The target was an inosine/xanthosine triphosphatase from Eubacteriales.

Target sequence: MSEVCIEIATKNPSKVKAITEVFKIYFKNVSSKGTEVISGVPDQPINEDVFKGAKNRIEFLKKNLEEHNYDYLVSCEGGLINMYGGWYNVQIVTIENKQGEQTTGISQAYPISEEKIPQIVEKGLAKVLDTAFDGKGGMRVLTQNQRTREDFIKESTLMALSGLLNNKTW

Starting binder sequence: QTQQEYSRFYFAVQDELVAYLKENGASEEAIKEFYRRMQILLIEAYKEHKENGGVDEEELRRRAREIAEDVLR

All structures and outcomes described here were model predictions, and none was tested experimentally.

The first round combined Q14A, K47E and K50E. The binder's Q14 had hydrogen-bonded to target D49, K47 had grazed E114, and K50 had formed a salt bridge with E114 while packing against G85 and bonding to its backbone. The binder with these mutations was predicted to fall far short of the starting design, which remained the parent. No reliable pose emerged. Losing a hydrogen bond and placing acids near E114 could both have hurt.

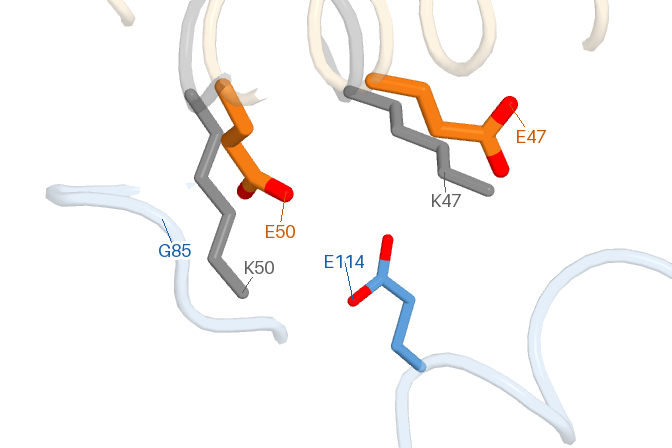
K50E and K47E laid onto the parent's pose near target G85 and E114, with old side chains gray, new ones orange and target residues blue. Throughout, dashed lines are the polar contacts of just the one model drawn; the text goes by what most predictions agree on, which may be fewer bonds.

Round two tried Y35W in the binder's second helix, where the tyrosine had packed on target P42 and hydrogen-bonded to the G40 backbone. With tryptophan present, the modelled hold tightened greatly, and this became the parent. W35 gave up the hydrogen bond but lay against G40, V41 and P42, so its broader ring probably covered that loop better.

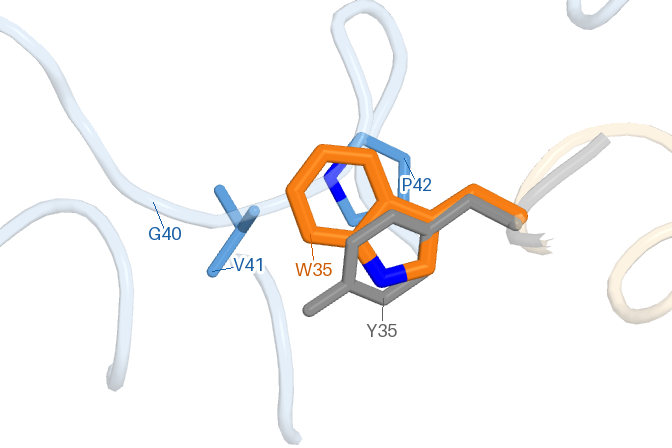
Y35W beside target G40, V41 and P42.

Next came I43Y, replacing an isoleucine that sat against target W87, I117 and V121. Compared with the parent, it was predicted to reduce affinity and was dropped. The tyrosine kept W87 and I117 and reached E114 and P118, but left V121, while binder I40 picked up P118 and V121. The long ring may have fitted this hydrophobic patch less neatly.

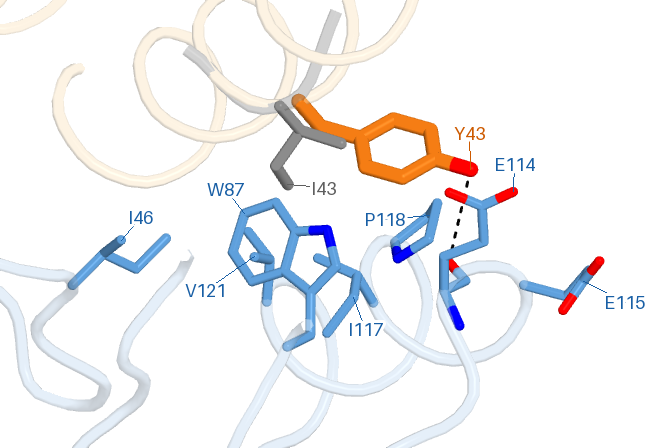
I43Y with target W87, E114, I117, P118 and V121.

Round four changed the same hydrophobic contact with I43D. Here predicted binding fell sharply, and the parent stayed. The binder had no dependable pose, plausibly because burying a carboxylate against nonpolar side chains costs it its water without offering a partner.

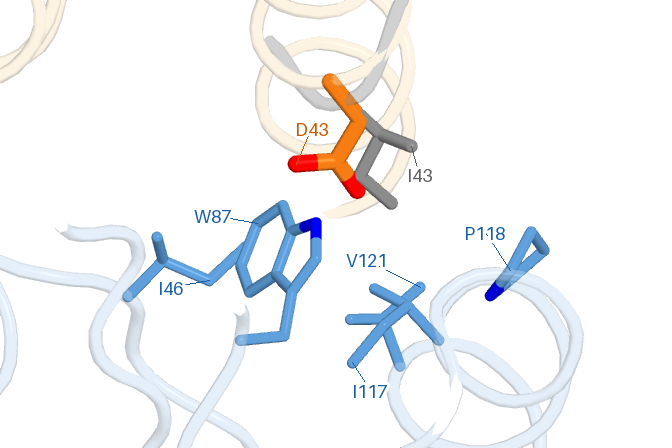
I43D laid onto the parent's pose near target W87, I117 and V121.

Round five paired S7D with A64G. S7, in the binder's first helix, had only brushed target N47 and E48, and A64, in the third, had no steady contact. The prediction was enhanced binding, and both mutations were carried forward. D7 accepted a hydrogen bond from N47 while G64 stayed clear of the target, making the aspartate the likelier contributor, though it was not tested alone.

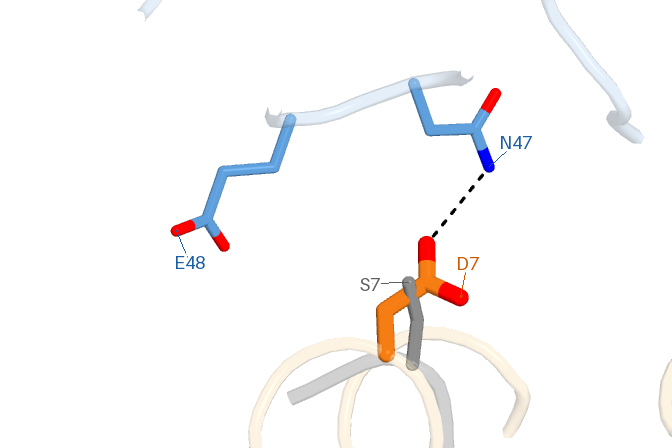
S7D beside target N47 and E48.

Round six returned to I43Y, at the contact with target W87, I117 and V121, and added E57L, at a position with no lasting target contact. This form was predicted to grip about as tightly as the parent and was not kept. Y43 again traded V121 for E114 and P118, binder I40 reached V121, and L57 made no contact. The contacts did not explain why tyrosine was tolerated this time.

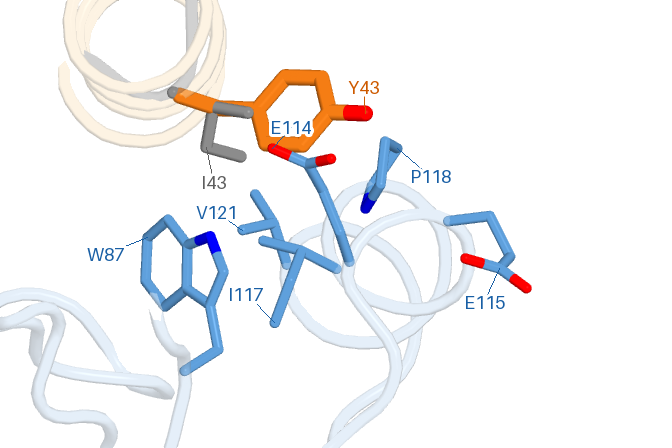
I43Y with target W87, E114, I117, P118 and V121.

Round seven put a smaller residue against that same patch with I43T. The binder with threonine roughly matched the parent in predicted binding, so isoleucine stayed. T43 held target W87 and I117 but lost V121. Being branched like isoleucine, and uncharged, it probably preserved enough of the fit.

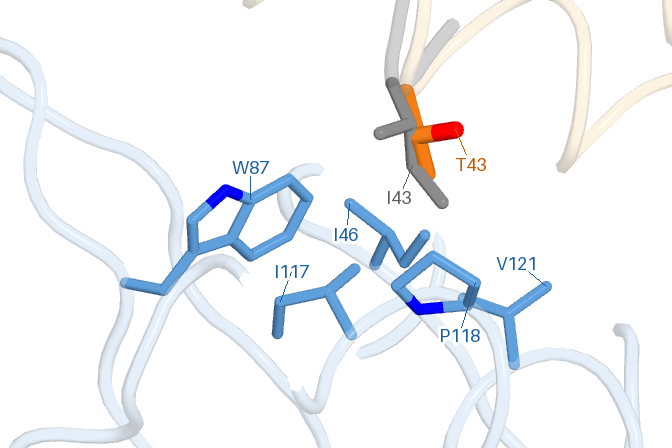
I43T with target W87, I117 and V121.

Round eight brought I40L, H49L and K50R. In the parent, I40 rested on target P118, H49 had no steady contact, and K50 touched G85 and bonded to its backbone but no longer paired with E114. With all three present, the hold was predicted to tighten, giving a new parent. L40 stayed on P118, L49 remained off the target, and R50 exchanged G85 for a salt bridge with E114, while binder Q3 lost a hydrogen bond to target N82. The charge pair was a plausible source of the gain, but no mutation was isolated.

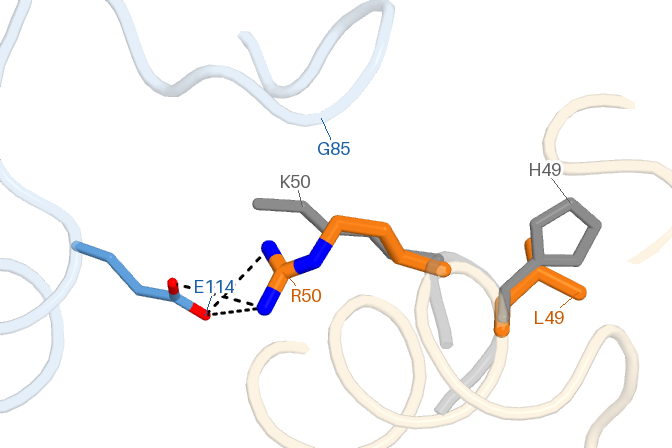
K50R and H49L, with target G85 and E114.

Round nine tested L42F, where the leucine packed against target I46. Relative to the parent, it was predicted to reduce affinity and was set aside. F42 still touched I46, and binder Q3 regained its bond to N82, so the contacts gave no clear reason. The rigid ring may simply have fitted less well.

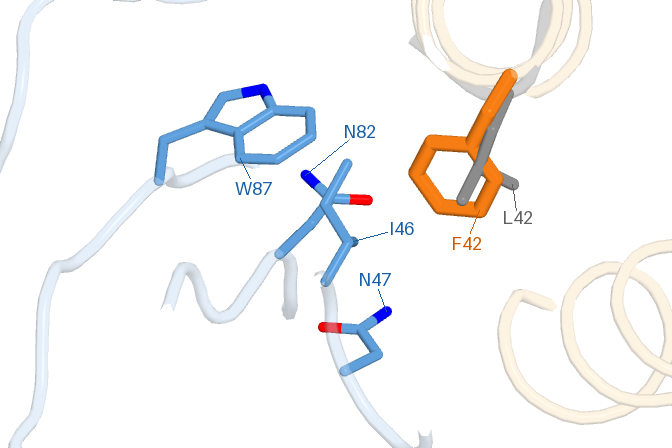
L42F with target I46, N47, N82 and W87.

Round ten combined F11W and L42M. F11 had lain across target N47, E48 and D49, and L42 against I46. Here computed binding dropped, and neither was kept. W11 added packing on I46 and a hydrogen bond to D49, M42 stayed on I46, and Q3 again bonded to N82, but binder D7 lost N47. The larger ring may have disturbed its neighbor, although the methionine could also have been responsible.

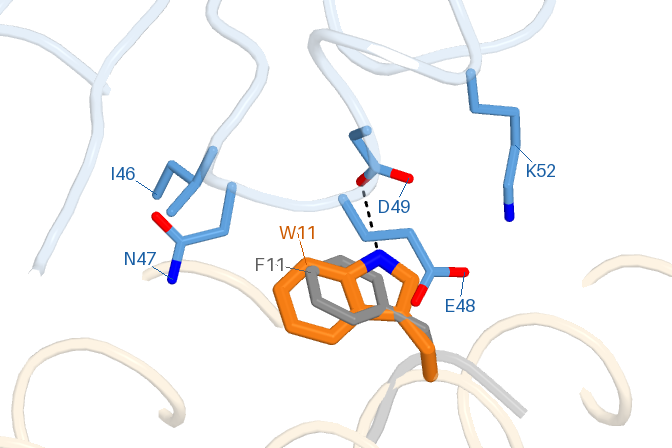
F11W beside target I46, N47, E48 and D49.

In round eleven, Y46D replaced a tyrosine that hydrogen-bonded to target N47 and packed on N82 and W87. The prediction was reduced binding, so the tyrosine was retained. D46 lost those contacts and sat near the like charge of target E114. Extra contacts from binder Q3 to N82 and Y84 apparently did not compensate.

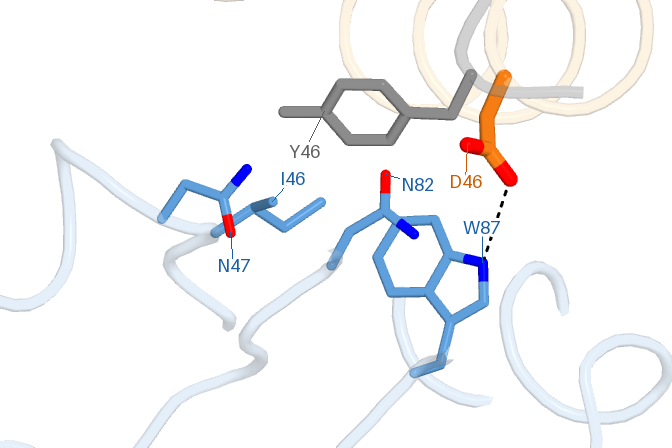
Y46D with target N47, N82 and W87.

Round twelve made Q3M, Y46L and R50N together. Q3 had bonded to the target's N82 backbone, Y46 had engaged N47, N82 and W87, and R50 had paired with E114. This form was predicted to grip less tightly and was discarded. L46 still packed on N82 and W87, but M3 only grazed N82 and N50 only grazed G85. Each position had lost a polar interaction, and any of those losses might have mattered.

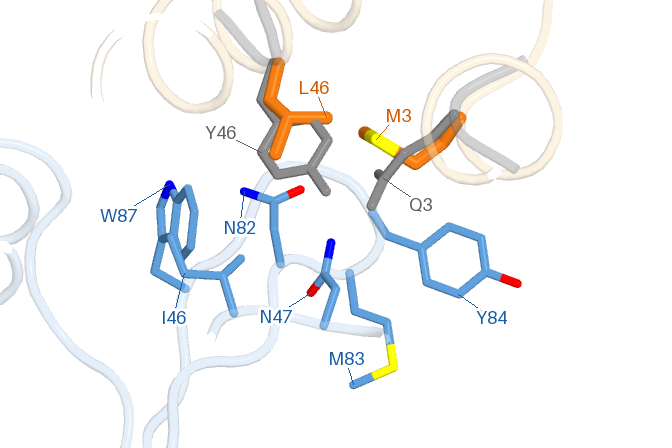
Y46L and Q3M with target N47, N82, Y84 and W87.

Round thirteen tried Q3S and Q39N. Q3 had bonded to the backbone of target N82, and Q39 to that of Q44 while packing on P42, I46 and V121. The binder with both was predicted to underperform the parent, which stood. S3 made no steady contact, and N39 lost P42 but kept the rest. Binder L40 gained V121 as I43 lost P118. The shorter side chains probably lacked reach.

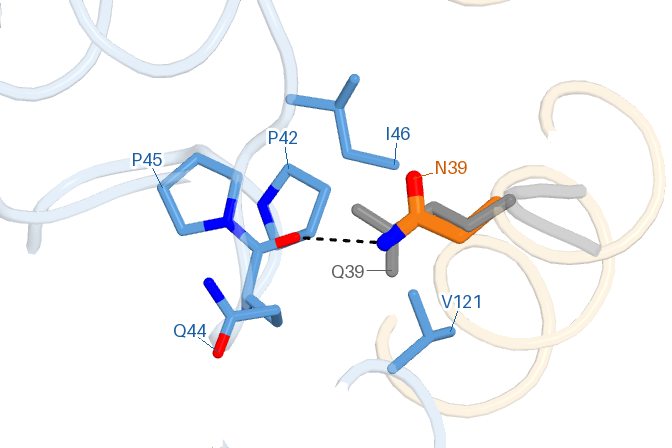
Q39N with target P42, Q44, I46 and V121.

Round fourteen combined F11L, at the ring covering target N47, E48 and D49, with D15A, at the salt bridge to K52. With both present, the modelled hold loosened greatly, and they were rejected. L11 touched only E48, A15 made no steady contact, and binder D7 lost N47. The first helix seemed to have surrendered much of its anchorage.

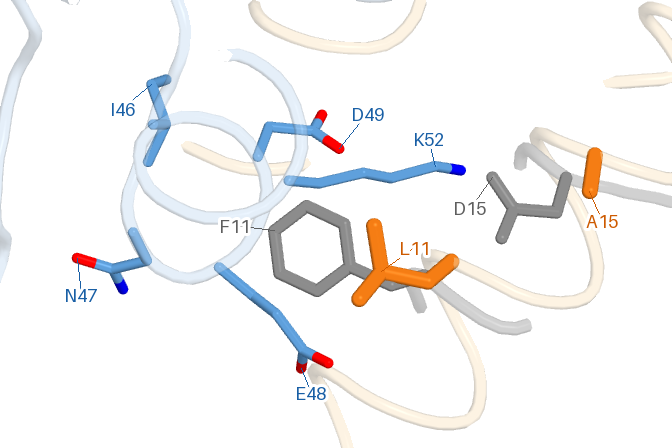
F11L and D15A with target N47, E48, D49 and K52.

Round fifteen paired K32I with Y46N. K32 had only skimmed target D43, whereas Y46 had bonded to N47 and packed on N82 and W87. Against the parent, the pair was predicted to reduce affinity severely and was dropped. I32 made no lasting contact, and N46 made only a hydrogen bond to N82, as Q3 also did. Losing the ring probably hurt, but so might removing a positive charge near D43.

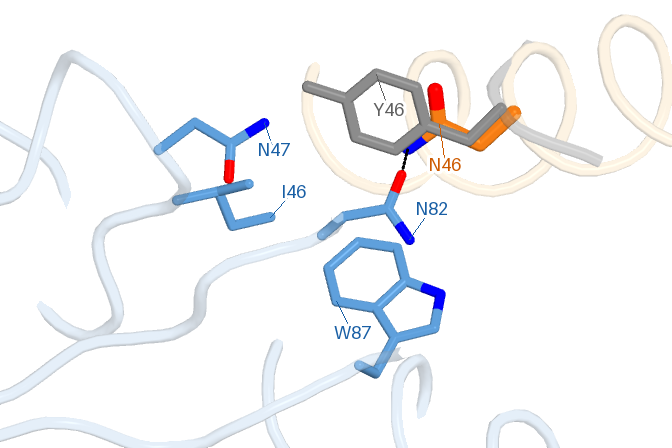
Y46N with target N47, N82 and W87.

Round sixteen tested Q39M, at the glutamine that packed on target P42, I46 and V121 and bonded to the Q44 backbone. Here predicted binding declined, and the parent was unchanged. Methionine kept the packing but could not make the hydrogen bond, suggesting that the amide mattered.

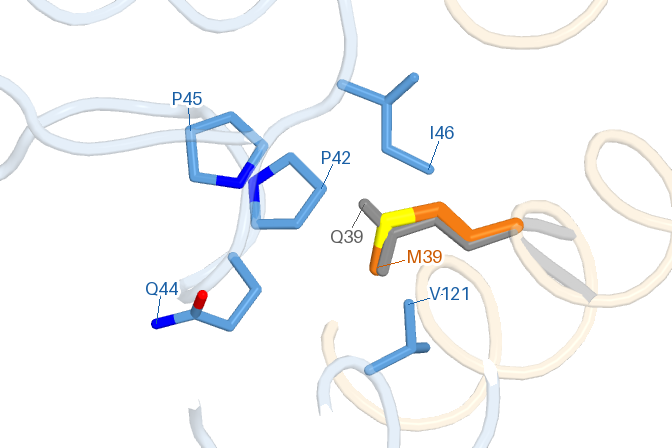
Q39M with target P42, Q44, I46 and V121.

Round seventeen combined D7A and K32I, replacing the aspartate bonded to target N47 and the lysine that skimmed D43. The prediction was much weaker binding, and neither was kept. A7 merely brushed E48 and I32 had no steady contact, although Q3 recovered its bond to N82. The lost N47 bond was one likely cause, but both variants containing K32I did very poorly, so the lysine may have mattered more than its slight contact implied.

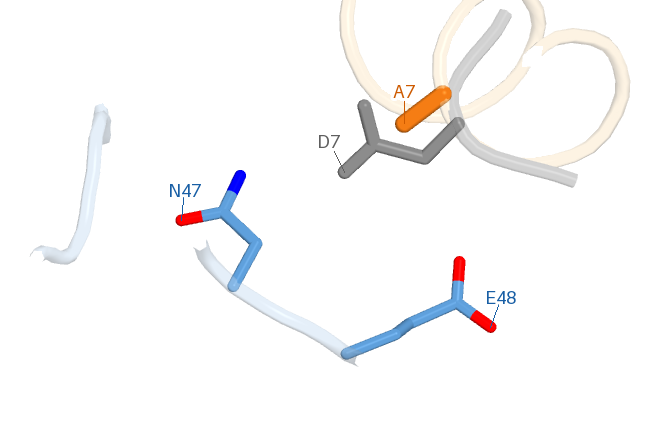
D7A beside target N47 and E48.

The best design was therefore the one from round eight, carrying S7D, Y35W, I40L, H49L, K50R and A64G. It had a confidently modelled interface and was predicted to bind far better than the start.

Final binder sequence: QTQQEYDRFYFAVQDELVAYLKENGASEEAIKEFWRRMQLLLIEAYKELRENGGVDEEELRRRGREIAEDVLR

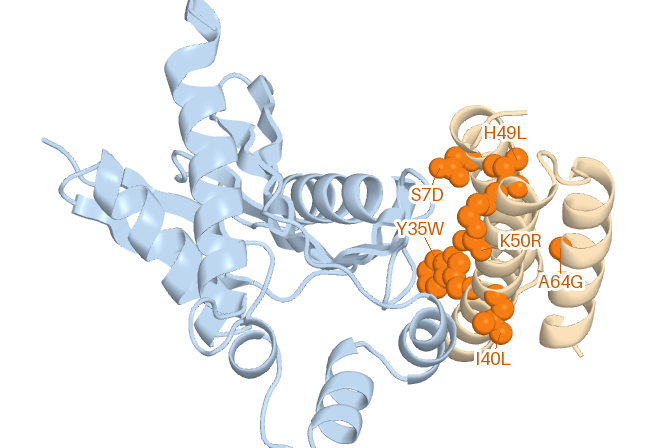
The final complex, with the target pale blue, the binder pale orange and side chains that differ from the start as orange spheres.

On the binder's second helix, the predictions favored tryptophan at 35 over the target's G40 to P42 loop, the clearest single gain. They also favored glutamine at 39 for the Q44 backbone, leucine at 42 against I46, and tyrosine at 46 for N47, N82 and W87. Position 43 suited a compact, uncharged residue against W87 and I117, with threonine tolerated and tyrosine offering no gain. Leucine at 40 on P118 and arginine at 50 opposite E114 were supported only as part of a group.

On the first helix, the favored set was Q3 for target N82, D7 for N47, F11 across N47 to D49, Q14 for D49 and D15 for K52, all judged from combined mutations. The predictions argued against acids at binder positions 43 and 46 and against phenylalanine at 42. Less certainly, they also disfavored acids at 47 and 50, replacing K32, and shortening the polar side chains that reached the target.